# A nanobody against 4-carboxymuconolactone decarboxylase

The binder covers a largely helical surface of 4-carboxymuconolactone decarboxylase, where a patch rich in phenylalanines lies between the target's N-terminal segment and its C-terminal tail. All structures and outcomes here are computed predictions, not experimental measurements.

Target sequence: MSTKPTAARDSFGAVAPKLAELSDEVLFGDVWERPQLSKRDRSLVTCAALIALGKPEQMNFHFPRAVENGVTREELIELVTHLAFYAGWPNAMSAVTKFKELFLAESESESE

Starting nanobody: QVQLVESGGGLVQAGGSLRLSCAASGRDYIINRLGWFRQAPGKERDIVAAIRVLIGRTYYADSVKGRFTISRDNAKNTVYLQMNSLKPEDTAVYYCNAEVSEPPFGFKTSSWGQGTQVTVSS

Predicted starting complex, target first:
């Protein structure tokens, strides 16, 4: 019994139960588990889409997950560099800003 | 949900040491921060120490700097708090805390352990 993903239900199921069900059971429980693309390739495609659509909030999850799935941090920056020319410079810069937030050290005195 | 399992609390004399552990489980989530808070009787829960998991950067409250050390075992997804030179003022329930990003939207949420008592006698 590999447990089905439940993170979406736990996070927003009270507000949007059908969307949470679809996220847990279909998106992560089925599509992401299909062997036709590796999890690494799925992460690259997903990150590319988020960069192109200007969705830095979703990069909070997908940039670190891509690293877990075998995409290097250097490869993420190369993806951003590449997409500056296909998805626009402002979208690339928003992705750079999110990458810095996630992966680069801040000054010792800064708090969150 | 992220599960947090704490251990290592107890009774110790002033000047002594304790090591707290917190094991975090849950592959559905991205863990952004792991850390320790404490709550003394009649007081609010205060941050003690934290680590930003992705980069390894640490934070310490001024009252514990130089005495406490937070560290992490990446292979076990476990955070430790080494508490040295303990004082009666350190007496509190210590809580493990995790900040996570949840799929698919990256919402940040917080999870807490059940707490472990640390008592420092003078």
């Amino acid at each position: 019994m590999s447990t089905k993903p439940t993170a979406a239900r736990d996070s927003f199921g009270a507000v949007a139960p059908k969307l949470a069900e679809l996220s847990d059971e279909v998106l992560f429980g089925d599509v992401w588990e299909r062997p036709q693309l590796s999890k690494r390739d799925r992460s690259l495609v997903t990150c590319a889409a988020l960069i192109a659509l200007g969705k830095p909030e979703q990069m909070n999850f997908h940039f670190p997950r891509a690293v877990e799935n075998g995409v290097t941090r250097e490869e993420l920056i190369e993806l951003v560099t590449h997409l500056a020319f296909y998805a626009g410079w402002p979208n690339a810069m928003s992705a750079v800003t999110k990458f810095k937030e996630l992966f680069l050290a801040e000054s010792e005195s800064e708090s969150e | 949900q992220v599960q947090l399992v704490e251990s290592g609390g107890g009774l110790v004399q002033a000047g002594g040491s304790l090591r707290l552990s917190c094991a975090a489980s849950g592959r559905d989530y991205i863990i952004n921060r792991l850390g320790w808070f404490r709550q003394a009787p009649g007081k609010e829960r205060d941050i003690v120490a934290a680590i930003r998991v992705l980069i390894g950067r640490t934070y310490y409250a001024d009252s514990v700097k130089g005495r406490f050390t937070i560290s992490r075992d990446n292979a076990k997804n476990t955070v430790y708090l080494q508490m040295n030179s303990l004082k009666p003022e350190d007496t509190a329930v210590y809580y493990c805390n995790a900040e996570v990003s949840e799929p698919p939207f990256g919402f940040k949420t917080s999870s807490w352990g059940q707490g472990t008592q640390v008592t420092v006698s003078s």

Numbering runs sequentially along each chain and follows no antibody scheme. At the start, the binder's CDR1 loop lies against target P5, A7, F61, P64 and R65, and CDR2 reaches target F103 and A105. CDR3 covers target F12, F28 and F61. Each step makes one replacement in the current lead, the best design so far.

## The CDR1 and CDR2 edges

Does R27W, in CDR1, favour or disfavour binding? It is predicted to do neither. Binder R27 has no steady contact, while the tryptophan's backbone hydrogen-bonds to target R65, and binder D28 gains hydrogen bonds to the backbone of target T6 and A7. The large ring itself finds nothing to rest on, which may explain the tie. R27 stays.

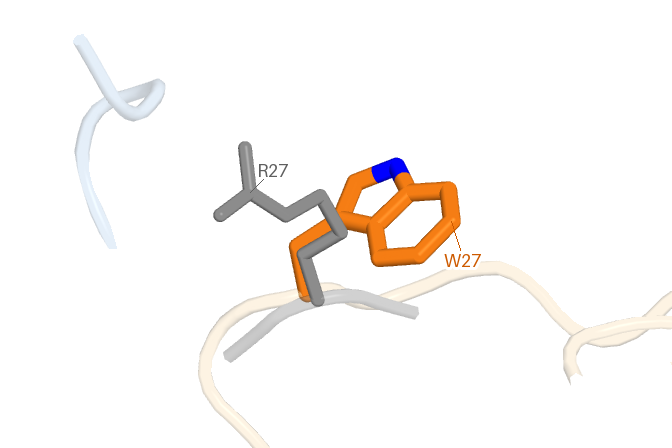
R27W, with no target residue near enough to draw; close-ups show the old side chain in gray, the new in orange and target residues in blue. Here and below, any dashes link polar atoms that lie close in one sampled model; only those that persist from model to model count as bonds in the text.

Does R57H, in CDR2, weaken or strengthen the grip on the target? The modelled grip is essentially unchanged. The arginine's hydrogen bond to the backbone of target E106 gives way to histidine packing against target A105, and binder D28 again engages target T6 and A7. One modest contact seems to substitute for another, and the starting design remains the current lead.

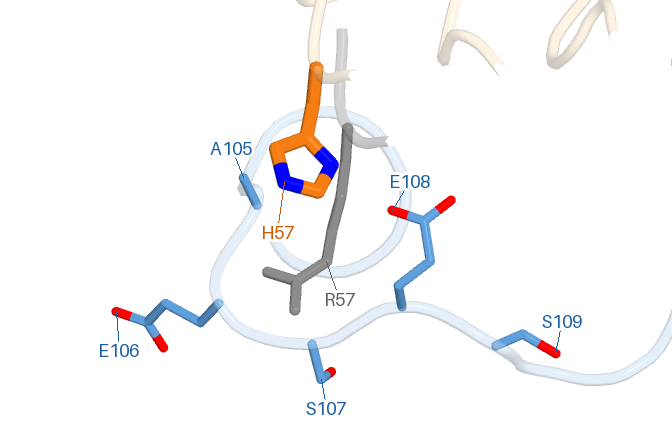
R57H beside target A105, E106 and E108.

Is binding enhanced by I55D, also in CDR2? No, predicted binding is diminished. Binder I55 rests against target F103 and A105, but with aspartate the complex cannot be placed reliably. A charged group is probably a poor partner for these nonpolar side chains, though there are no dependable new contacts to confirm it.

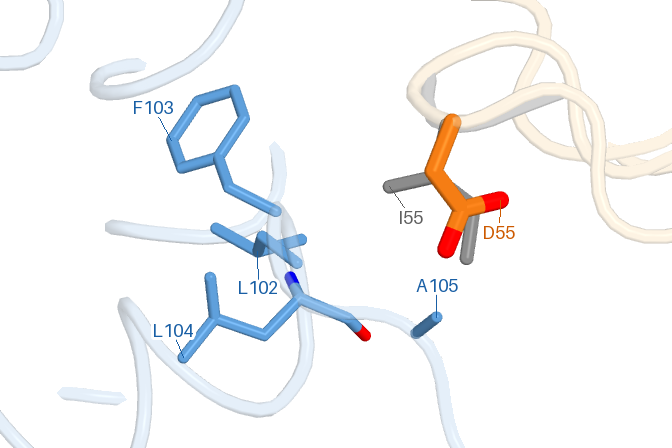
I55D laid onto the earlier design's pose, near target F103 and A105.

How does I55Y affect recognition of the target? Predicted recognition suffers, and again no trustworthy binding arrangement emerges. Tyrosine offers plenty of nonpolar surface for target F103 and A105, so its bulk or flat shape may be the difficulty. The binder keeps I55.

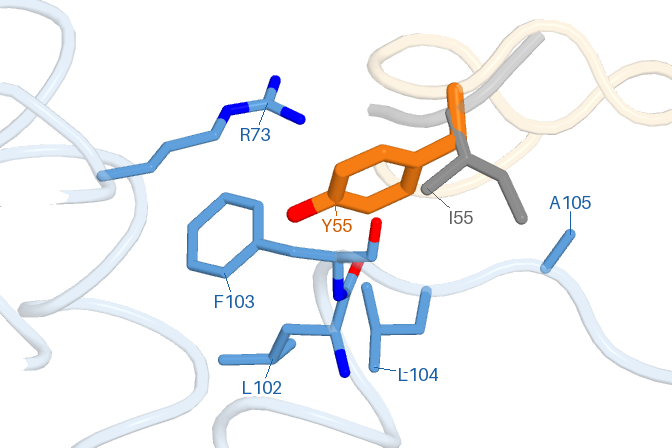
I55Y laid onto the earlier design's pose, near target R73, F103 and A105.

## CDR3 and the aromatic patch

Is P104L, in CDR3, predicted to improve on the current lead? Yes, it is an improvement. The proline touches target F12 and F28, and leucine keeps both while reaching target A8 and S23, apparently filling this mostly nonpolar spot more fully. Binder E102 loses its hydrogen bond to target S11. Binder D28 gains its bonds to target T6 and A7, but these appeared earlier without benefit, so the leucine's packing is the likelier cause. P104L is carried forward.

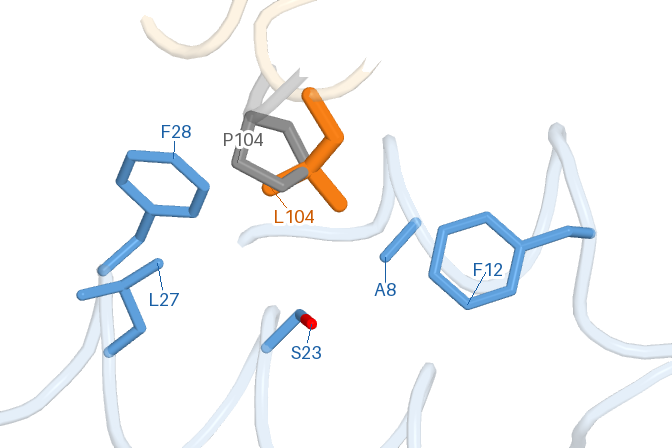
P104L among target A8, F12, S23 and F28.

Does the neighbouring P103D favour or disfavour binding? It is predicted to disfavour it. Binder P103 sits against target A7, F28 and F61. Aspartate retains the two aromatic contacts and adds packing and a hydrogen bond with target H62, but leaves A7, as does a hydrogen bond from binder D28. The new bond probably cannot repay the cost of setting a charge among aromatic rings and giving up proline's rigidity. P103 stays.

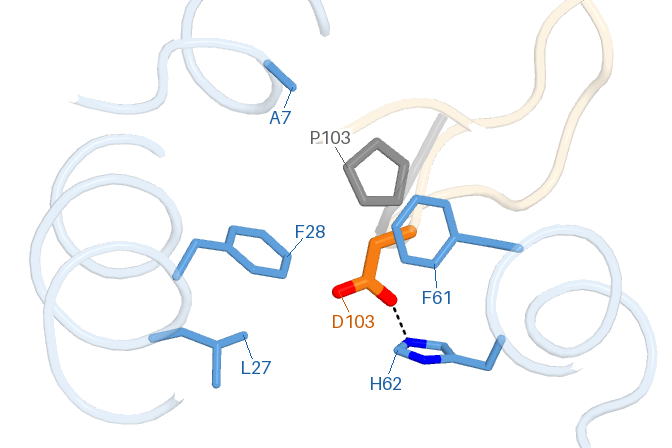
P103D near target A7, F28, F61 and H62.

Does S110D, later in CDR3, weaken or strengthen the grip? It strengthens the predicted grip. Neither serine nor aspartate touches the target steadily, and the one contact gained is elsewhere, between binder R52 and target E108. An effect on loop shape or charge is possible, but the contacts do not explain the result. S110D joins P104L in the current lead.

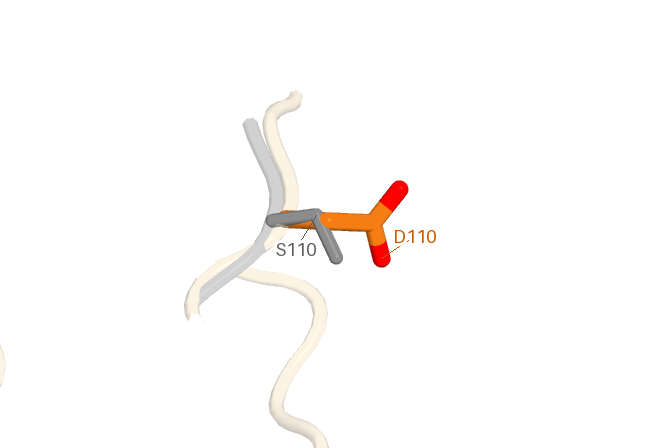
S110D, with no target residue close enough to draw.

## The loops facing the target's two ends and aromatic patch

Is binding enhanced by D28G, in CDR1? No, it is diminished in the prediction. Binder D28 lies against target P5 and A7 and hydrogen-bonds to the backbone of T6 and A7, whereas glycine only grazes target A7, F61 and R65. Binder E102 regains its bond to target S11, but binder R27 loses a backbone bond to target R65 and binder R52 a salt bridge to target E108. The aspartate appears to anchor the target's N-terminal segment, and it is retained.

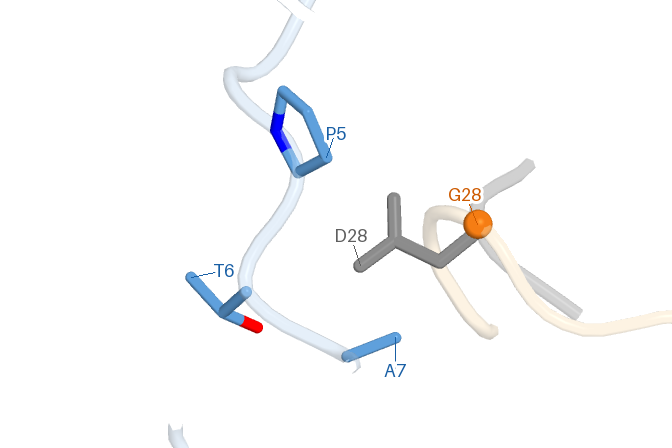
D28G beside target P5, T6 and A7.

What does P103M, back in CDR3, do to recognition? Modelled recognition suffers. Methionine keeps the proline's contacts with target F28 and F61 but misses A7, which binder Y29 also lets go. Binder R27 trades its bond to target R65 for contact with target T3. Since both a charged and a nonpolar replacement fare worse, proline's compact, rigid ring probably matters in itself, and it stays.

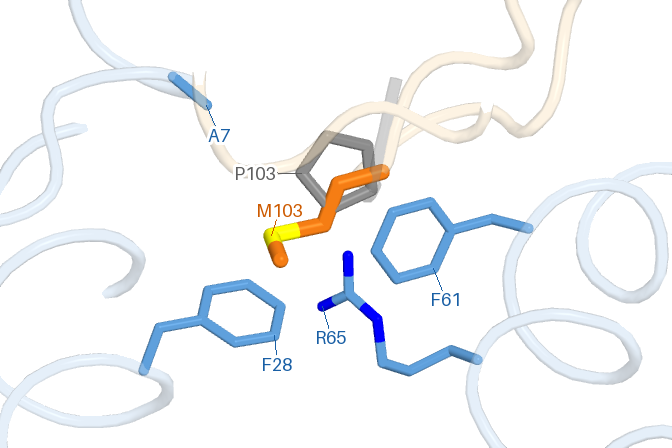
P103M near target A7, F28, F61 and R65.

Is I55V, in CDR2, predicted to improve on the current lead? No, the two are roughly equal. Valine keeps the contact with target F103 and touches target L104 instead of A105, while binder R52 parts from target E108. Set beside aspartate and tyrosine, this suggests that the site suits a modest, branched, nonpolar side chain. The replacement is not adopted.

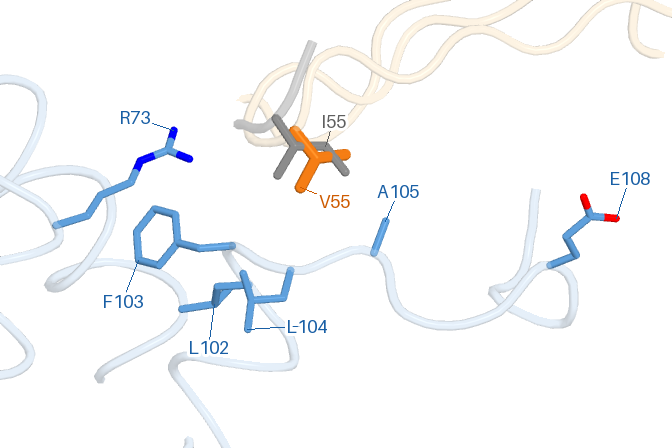
I55V beside target F103, L104 and A105.

Does D28I, in CDR1, favour or disfavour binding? It strongly disfavours predicted binding. Isoleucine touches target A7 and F28 and bonds to target R65 through its backbone, and binder S101 gains a bond to the backbone of target N60. However, the aspartate's contact with target P5 and its bonds to T6 and A7 are gone. Nonpolar packing seems unable to replace those bonds, and branching close to the backbone may also strain the loop.

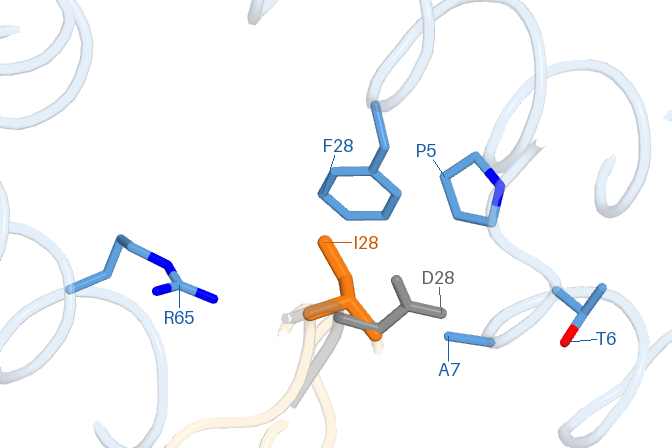
D28I near target P5, T6, A7, F28 and R65.

Does D28L weaken or strengthen the grip? The computed grip weakens. Leucine rests on target P5 and F28, and binder R27 gains a hydrogen bond to the backbone of target T3. Like glycine and isoleucine, leucine has no side-chain oxygen to bond with the backbone of target T6 and A7, the likeliest shared reason for all three losses. D28 remains.

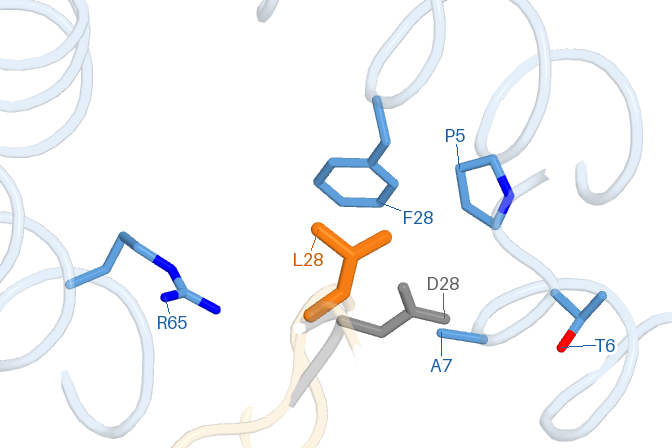
D28L near target P5, T6, A7 and F28.

## The CDR2 and CDR1 flanks

Is binding enhanced by L54I, in CDR2? No, predicted binding is essentially unaltered. Both isomers nestle against target P64 and F103. The backbone bond to target R73 disappears, as do binder R52's contacts with target E108, suggesting that the nonpolar packing matters more than either. The current lead keeps L54.

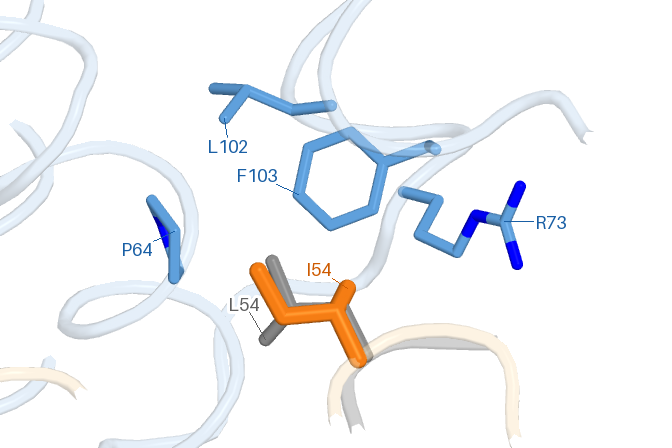
L54I beside target P64, R73 and F103.

How does R27T, in CDR1, affect recognition? It looks essentially the same in the model. The arginine's backbone bonds to target R65 in the current lead, while threonine merely brushes target T3 and R65. With tryptophan also tolerated, this position seems to ask little of its side chain. R27 is kept.

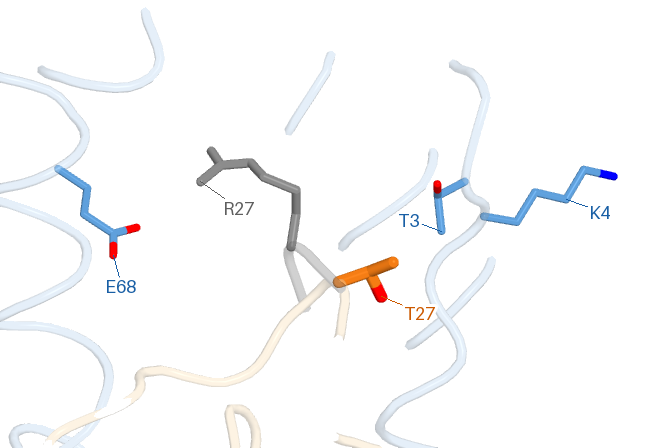
R27T near target T3, K4 and E68.

Is Y59W, in CDR2, predicted to be an improvement? No, it is about level with the current lead. Binder Y59 touches target S111, near the end of the tail, while tryptophan makes no lasting contact, and binder R52 again releases target E108. These peripheral contacts appear to contribute little, and nothing is carried forward.

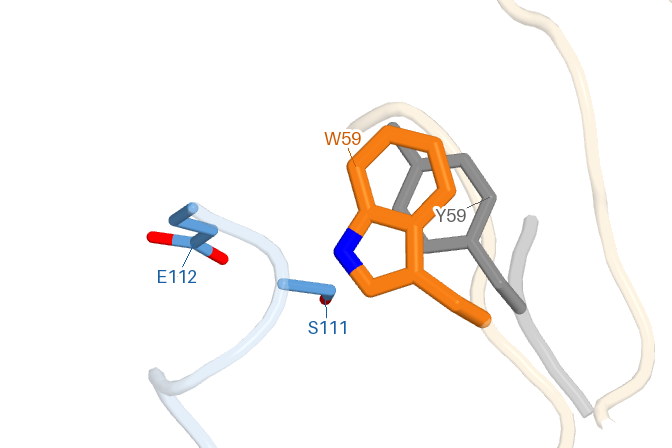
Y59W near target S111 and E112.

Does R57Y, in the same loop, favour or disfavour binding? The prediction is that it does neither. Binder R57 now lies against target E108, and tyrosine gives that up without finding another partner. Together with the histidine result, this implies that a positive charge here is optional despite the acidic tail nearby. R57 stays.

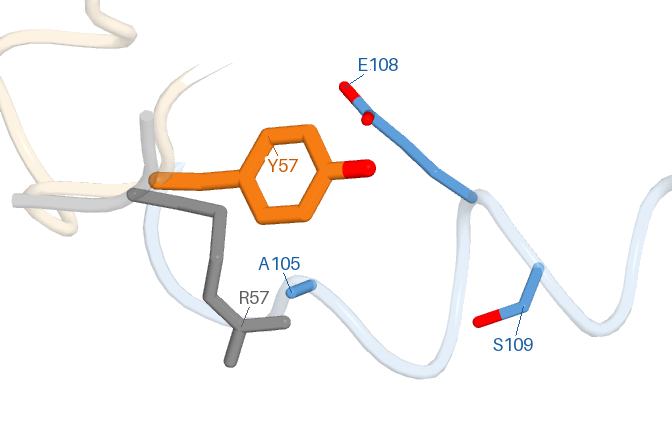
R57Y near target A105, E108 and S109.

Does N32H, in CDR1, weaken or strengthen the grip? It is predicted to strengthen it. Binder N32 has no steady contact, whereas histidine packs against target N60 and hydrogen-bonds to its backbone. Binder S101 also bonds to that backbone, and the backbone of binder P103 bonds to target H62. Binder R52 loses target E108 and binder L104 loses target S23. The larger polar ring seems to close a gap beside target N60, outweighing those losses, and N32H is carried forward.

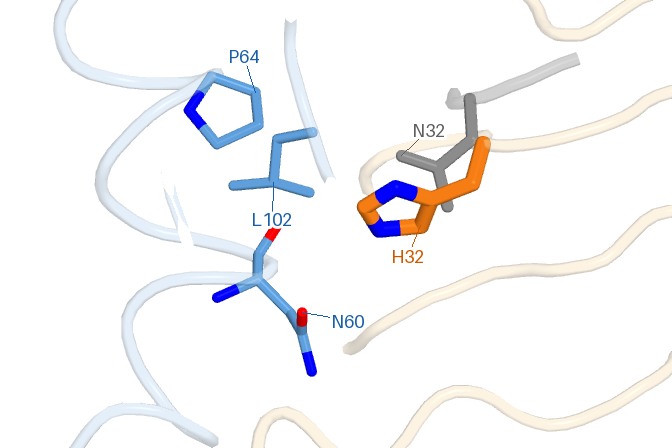
N32H beside target N60, P64 and L102.

## The interface as a whole

The best design combines N32H, P104L and S110D. It is predicted to bind far better than the starting nanobody, although confidence in its modelled interface is only moderate.

Final nanobody: QVQLVESGGGLVQAGGSLRLSCAASGRDYIIHRLGWFRQAPGKERDIVAAIRVLIGRTYYADSVKGRFTISRDNAKNTVYLQMNSLKPEDTAVYYCNAEVSEPLFGFKTDSWGQGTQVTVSS

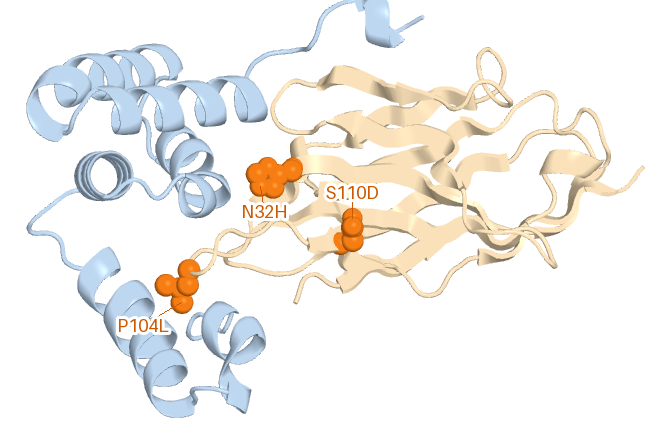
The final complex, with the target pale blue, the binder pale orange and side chains that differ from the start as orange spheres.

What does this target want from a binder? The predictions favour nonpolar cover for its aromatic patch, with rigid proline at binder position 103 against target A7, F28 and F61, and leucine at 104 against target A8, F12 and F28. Beside that patch they favour hydrogen bonds to the target's backbone, from aspartate at 28 to target T6 and from histidine at 32 to target N60. Near target F103, binder positions 54 and 55 suit branched aliphatic side chains. Aspartate at 110 is favoured for unclear reasons.

Binder positions 27, 57 and 59 tolerate the replacements tried, and contacts with target E108 appear dispensable. The changes to avoid, according to the predictions, are glycine or a nonpolar side chain at 28, a charged or long flexible one at 103, and an acidic or bulky aromatic one at 55.